# Mutating a nanobody against a DNA alkylation repair enzyme

The starting design was a nanobody that sat against a mostly helical surface of its target, a DNA alkylation repair enzyme from Eubacteriales. All structures and binding effects here were computed, not measured.

Target sequence: MKDSRELTDVRKELELLADEPYRVFHSRLLPGTENILGVRVPRLWKLARRLVKEEGSGYLGRAGDDTYEEIMLQGMVIGLLKEDTGQMLKRLPAFMAKAENWAHCDIVCSGLKKVKDDRESVLAFLKPYISSEREFEARFAIVLLLDYYIDEDYIDTTLELLQQAVHPGYYVKMAVAWALSVCYVQFPEKTLACMREGQFDDFTYNKALQKITESFRVDKEEKTFIRSLKR

Starting nanobody: QVQLVESGGGLVQAGGSLRLSCAASGSDFDFLDMGWYRQAPGKQREVVATSSRSGNTNYADSVKGRFTISRDNDKNTVDLQMNNLKPEDTADYYCRAYLVYGGEGASSYWGQGTQVTVSS

Here is the predicted structure of the unmutated complex.
């Protein structure tokens, strides 16, 4: 256990790593997010790994919430801890409640490799969040489905849960559309049946069709068919 | 804008191995879905293997069990380990990056390609 005299000054490290041209660029992708310092994601992963190595879960007890990057680091650290999936799931709600944008959801979800160790427990965990009133809690659950639950074992459950994601927020609808497009590429018949028979609103439905036509794995004739399904 | 540079192609005997590497620059690698594609003479370009931004991998049936895609977010690289190579694996191999912002999709970027020739 590292004593307090050797603890990394995270805010100082982030300020030293800040890249103003990147901040200007990245801020345009995150409307409504404030206090972006402009630290590139690979540098955040490197800092998160250092924090885990030096402090383990102790870092989460002192983590700051003042900047976009500090919140991101909390989610990154949760995914990197050498703890079982159950302990990870106990820590995630505190981060999910702080998530303010799509990048918090998407980047942190991509780092949750322990999901693969116990997909049933994570599925049970995420189900109540699909209908969360908080946009980025709901998005987080949908991105978990997209990242870890599109295969033979889980496709039917994933399609069923995507129908239950009814939050009106733009970033929830986009995540559902995105997830449907990924489902289509691997399971076209099941996904189309779900889209035809499901209760998706017209925006989400048409956006999913658009995303399918943007895939390089869908040929020109198939794209023409998909476009014909527009409502 | 993303720039991609492939390396590692060459001539190899059937049954041999090669490792292709693709270095990406210009954007955060964590926002890139990456893939390897190939085009044999007189044929259409086809997907070989993909690695999503979250590390999910998919393979063409013709290469399953023989090829492995891997990514290194610290080096901004995606590699294709090709084992038990067959003459039908002869092709130009291309790296592709698909830049994704919050699921909105954006631009697809291609490398210049690297030639793989498998002799019998």

Numbering is sequential along each chain, not an antibody scheme. The binder's CDR1 loop lay beside target Val41, CDR2 faced target Asp106 and Asp147, and CDR3 stretched from target Phe25 past Trp178 to Phe216. Each candidate was made from, and compared with, the best design so far.

## 1. Tyr101Lys

In CDR3, Tyr101 rested against target Phe25, Leu29 and Trp102. The model suggested that Tyr101Lys left affinity lower than before, and it was dropped. Lysine reached only Leu29, probably because a slender, charged chain replaces a ring poorly among hydrophobic neighbors.

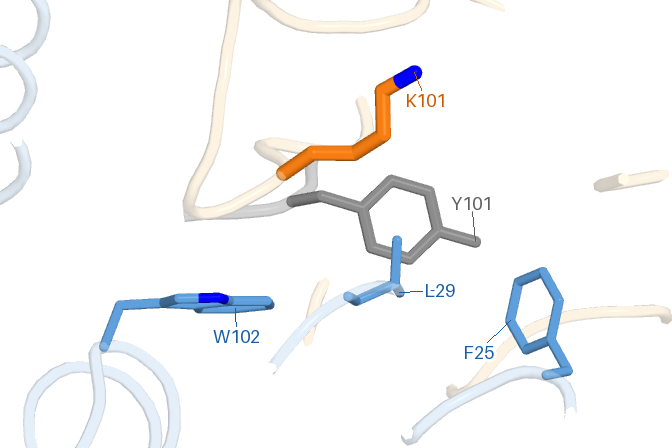
Tyr101Lys, with the old side chain gray, the new one orange, and target Phe25, Leu29 and Trp102 blue. Dashes in these pictures mark polar contacts in a single prediction; the description keeps to bonds found in a majority of the models.

## 2. Gly103Ala

The backbone of CDR3's Gly103 hydrogen-bonded to target Lys211. Adding Gly103Ala was expected to make binding much weaker, and glycine stayed. The variant could not be placed reliably, so contacts offered no explanation, though the loop may need glycine's flexibility.

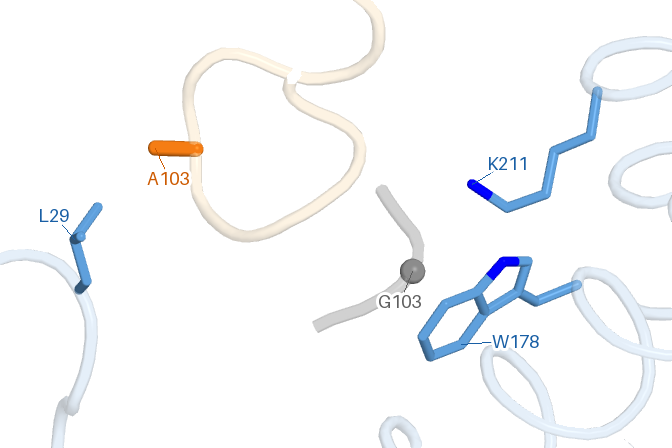
Gly103Ala laid onto the earlier pose, with target Leu29, Trp178 and Lys211.

## 3. Phe31Leu

Phe31 in CDR1 nestled among target His26, Val41, Trp102 and Ile107. In the prediction, Phe31Leu seemed to hurt binding badly, and it was discarded. Leucine retained only Ile107, suggesting that it could not fill the ring's space. New contacts elsewhere apparently did not compensate.

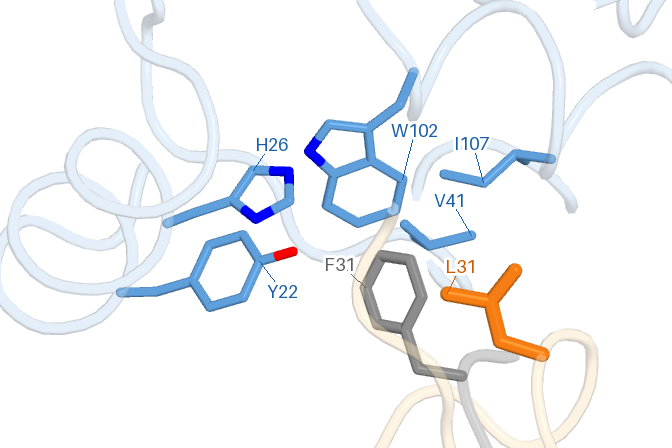
Phe31Leu with target His26, Val41, Trp102 and Ile107.

## 4. Asn56Tyr

CDR2's Asn56 hydrogen-bonded to the backbone of target Asp147. In this binder, Asn56Tyr reduced predicted binding and was not kept. Tyrosine instead lay against target Ile150 and bonded to its backbone, and the nanobody shifted, perhaps to accommodate the ring.

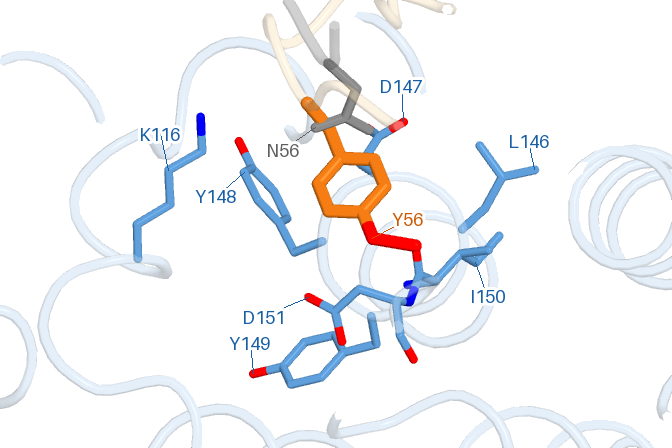
Asn56Tyr near target Asp147 and Ile150.

## 5. Asp30Met

Asp30 in CDR1 touched target Val41 and hydrogen-bonded to target Trp45. Modelled affinity was lower with Asp30Met, so aspartate remained. Methionine touched Trp45 without the hydrogen bond, and the pose moved, costing CDR1 its contacts with target Tyr22 and His26. An acidic side chain may help seat this loop.

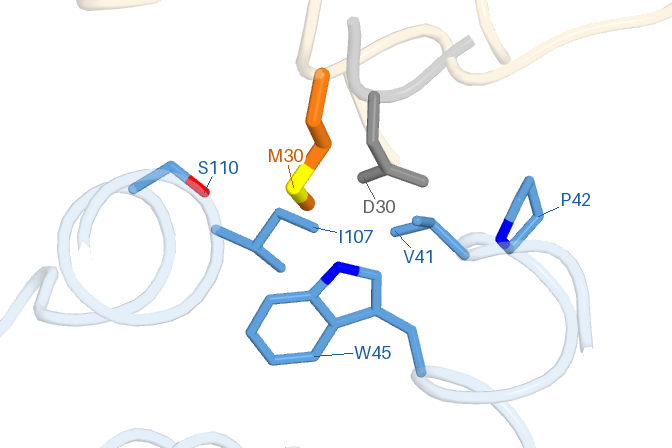
Asp30Met beside target Val41, Pro42 and Trp45.

## 6. Val100Ile

CDR3's Val100 leaned on target Trp178. Adding Val100Ile was expected to make binding tighter, and it was carried forward. Isoleucine had the same partner, but its extra carbon plausibly covered more of the broad, nonpolar indole ring.

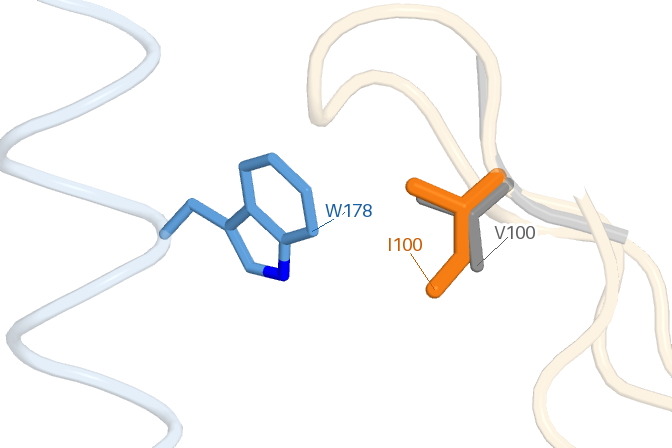
Val100Ile with target Trp178.

## 7. Thr57Ala

Thr57 in CDR2 had no consistent target contact. Thr57Ala seemed not to matter for computed binding and was left out. Alanine found no partner either, which probably explains the indifference.

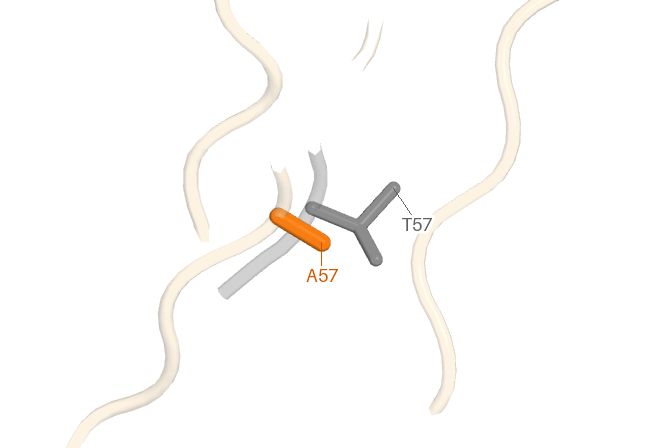
Thr57Ala, with no target residue close enough to draw.

## 8. Ser54Val and Tyr98Leu

CDR2's Ser54 touched target Ser110 and Asp147, hydrogen-bonding to the latter and, through its backbone, to target Lys113. CDR3's Tyr98 hydrogen-bonded to target Glu214. Together, Ser54Val and Tyr98Leu boosted predicted binding, and both were kept.

Valine still touched Ser110 and Asp147, while leucine settled against target Ser215 and Phe216. Binder Asp33 and Thr50 also gained contact with Phe216. Added packing may have outweighed the lost side-chain hydrogen bonds, but neither mutation was tested alone.

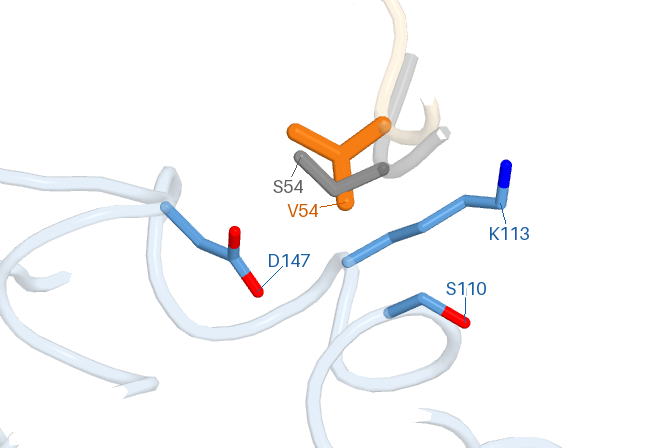
Ser54Val with target Ser110, Lys113 and Asp147.

## 9. Gly35Glu and Glu104Gly

Gly35 in CDR1 grazed target Phe216, while Glu104 in CDR3 touched and hydrogen-bonded to target Tyr170. The model suggested that Gly35Glu with Glu104Gly left affinity far lower, and both were dropped. Glu35 found no stable partner, and Gly104 only brushed target Tyr170, Met174 and Lys211. The cause could have been the charge added at 35, the side chain removed at 104, or both.

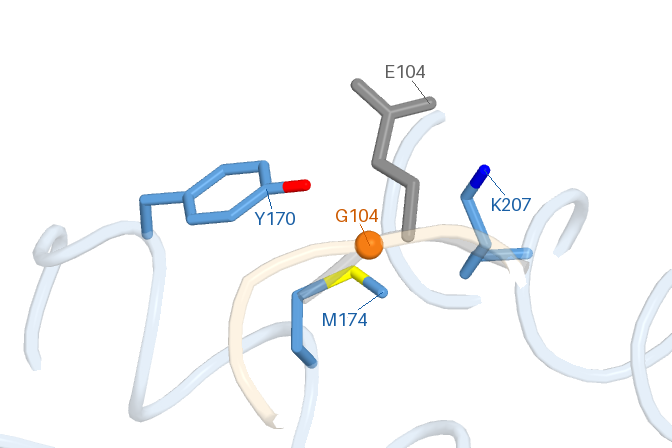
Glu104Gly with target Tyr170, Met174 and Lys207.

## 10. Asn58Tyr

CDR2's Asn58 hydrogen-bonded to target Gln186. Adding Asn58Tyr was expected to make binding little different, so asparagine stayed. Tyrosine lay against target Arg217, while binder Tyr59 lost its backbone bond to that arginine, possibly an even trade.

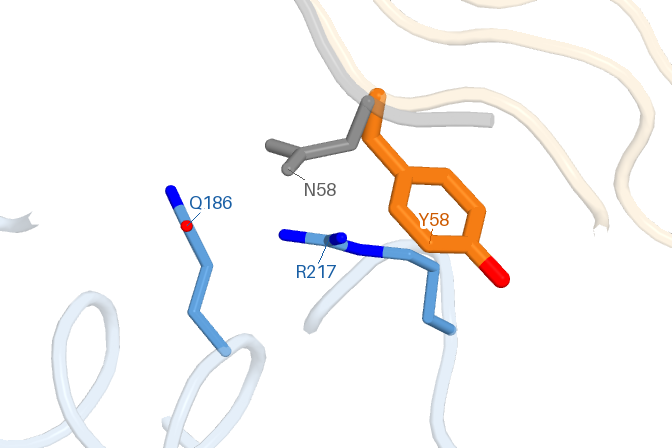
Asn58Tyr near target Gln186 and Arg217.

## 11. Gly102Tyr

CDR3's Gly102 skimmed target Trp102, Asp106, Arg139, Tyr171 and Met174. Gly102Tyr seemed to hurt modelled binding and was set aside. Yet tyrosine pressed against target Trp102, Tyr170 and Tyr171, with a backbone bond to Arg139. These contacts did not explain the result; crowding or loop strain might.

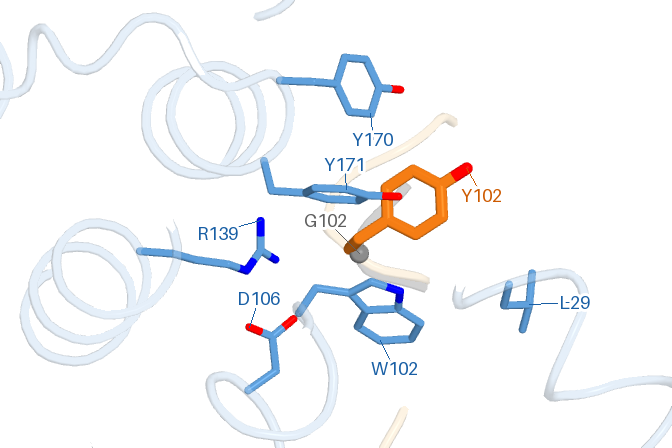
Gly102Tyr among target Trp102, Arg139, Tyr170 and Tyr171.

## 12. Thr57Ala

Binder Thr57 still lacked a regular partner with Val54 and Leu98 in place. Here too, Thr57Ala did not appreciably alter predicted binding and was not adopted. Alanine again made no lasting contact, consistent with a position outside the interface.

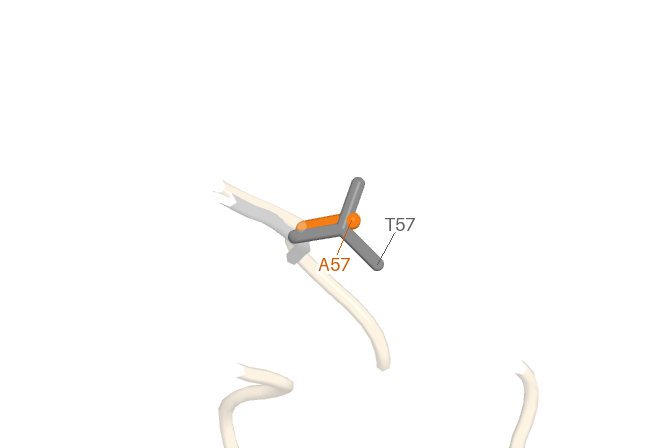
Thr57Ala, with no target residue within drawing range.

## 13. Arg53Tyr

CDR2's Arg53 engaged the target through a salt bridge to Asp147, a hydrogen bond to the Asp106 backbone and contact with Trp178. Modelled affinity was far lower after Arg53Tyr, so arginine stayed. Tyrosine hydrogen-bonded to Asp106, but the salt bridge vanished and the nanobody shifted. This acidic patch probably favors a long, positive side chain.

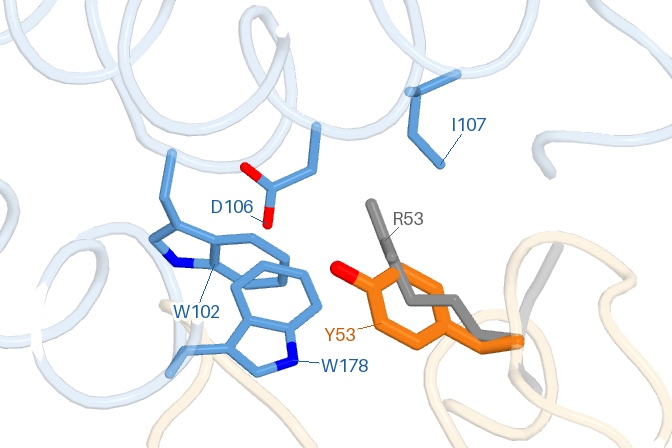
Arg53Tyr, with the old binder laid onto the new pose, near target Trp102, Asp106 and Trp178.

## 14. Leu98Ile

CDR3's Leu98 rested on target Ser215 and Phe216. Leu98Ile was expected to leave binding about the same, and leucine was retained. Isoleucine kept both partners, suggesting that this surface accepts either branched hydrophobic shape.

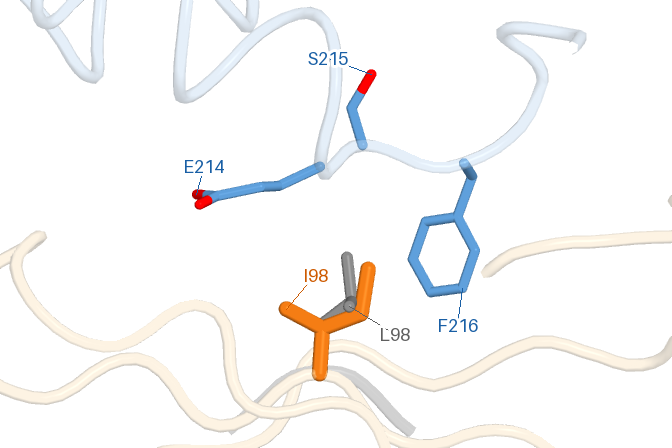
Leu98Ile beside target Glu214, Ser215 and Phe216.

## 15. Gly105Leu

Gly105 in CDR3 made only glancing contact with target Gln210, Lys211 and Glu214. Gly105Leu seemed to help computed binding and joined the best design so far. Leucine lay against Glu214, probably covering the nonpolar stem of that side chain. The gain came although binder Asp28 let go of target Tyr22.

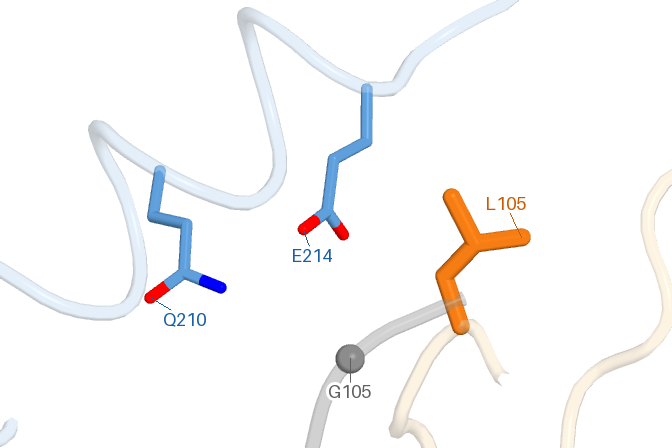
Gly105Leu with target Gln210 and Glu214.

## 16. Arg53Tyr and Leu98Met

Binder Arg53 still held target Asp106 and Asp147, and binder Leu98 touched target Phe216. Arg53Tyr with Leu98Met sharply reduced predicted binding, and neither was kept. In a shifted pose, tyrosine met target Trp102 and Asp106 without a salt bridge, and methionine had no consistent partner. Arg53Tyr alone had already been very costly, so methionine's share remained unclear.

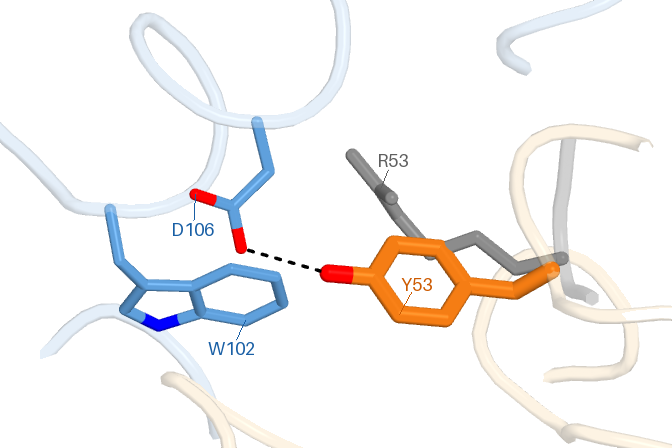
Arg53Tyr near target Trp102 and Asp106, with the old binder laid onto the new pose.

## 17. Asp30Glu and Glu104Asp

Binder Asp30 touched target Val41. Binder Glu104 met the target through a hydrogen bond to Tyr170, contact with Met174 and a salt bridge to Lys207. The model suggested that Asp30Glu with Glu104Asp left affinity about where it was, and neither was adopted. Glu30 also reached target Pro42, while Asp104 moved the salt bridge to target Lys211. Preserving both charges may have made the pair tolerable.

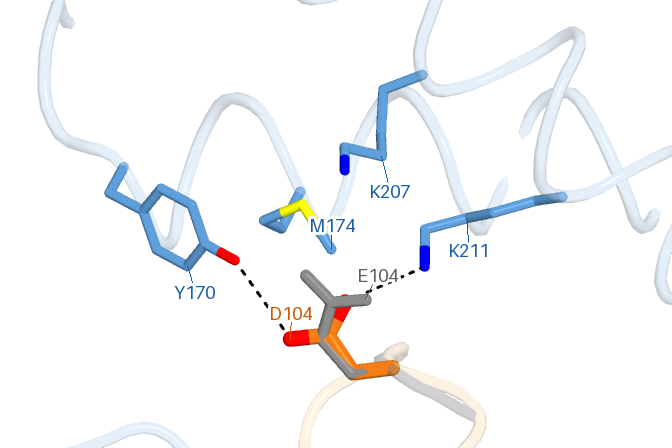
Glu104Asp with target Tyr170, Met174, Lys207 and Lys211.

## What this target wants from a binder

The best design overall carried Ser54Val, Tyr98Leu, Val100Ile and Gly105Leu. Its interface was modelled with confidence, and it was predicted to bind far better than the start.

Final nanobody: QVQLVESGGGLVQAGGSLRLSCAASGSDFDFLDMGWYRQAPGKQREVVATSSRVGNTNYADSVKGRFTISRDNDKNTVDLQMNNLKPEDTADYYCRALLIYGGELASSYWGQGTQVTVSS

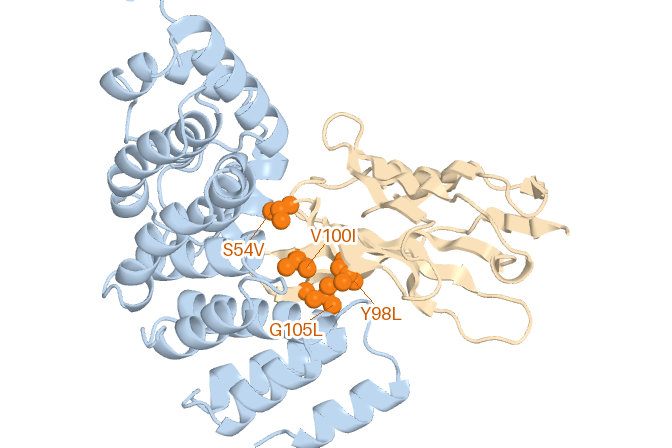
The final complex, with the target pale blue, the binder pale orange and the mutated side chains as orange spheres.

The predictions favored aromatic rings at binder positions 31 and 101, around target Trp102, and arginine at 53, facing target Asp106 and Asp147. They also favored branched hydrophobic side chains: isoleucine at 100 against target Trp178, leucine at 105 against target Glu214, and valine at 54 combined with leucine or isoleucine at 98, beside target Phe216. Acidic residues appeared to suit binder positions 30 and 104, although 104 was never changed alone. The mutations tried at 57 and 58 mattered little.

The predictions argued against replacing either ring with the nonaromatic residues tried, giving up the Arg53 salt bridge, putting tyrosine at 56, or enlarging binder Gly102 or Gly103. Extra bulk appeared useful only where the loop could accommodate it.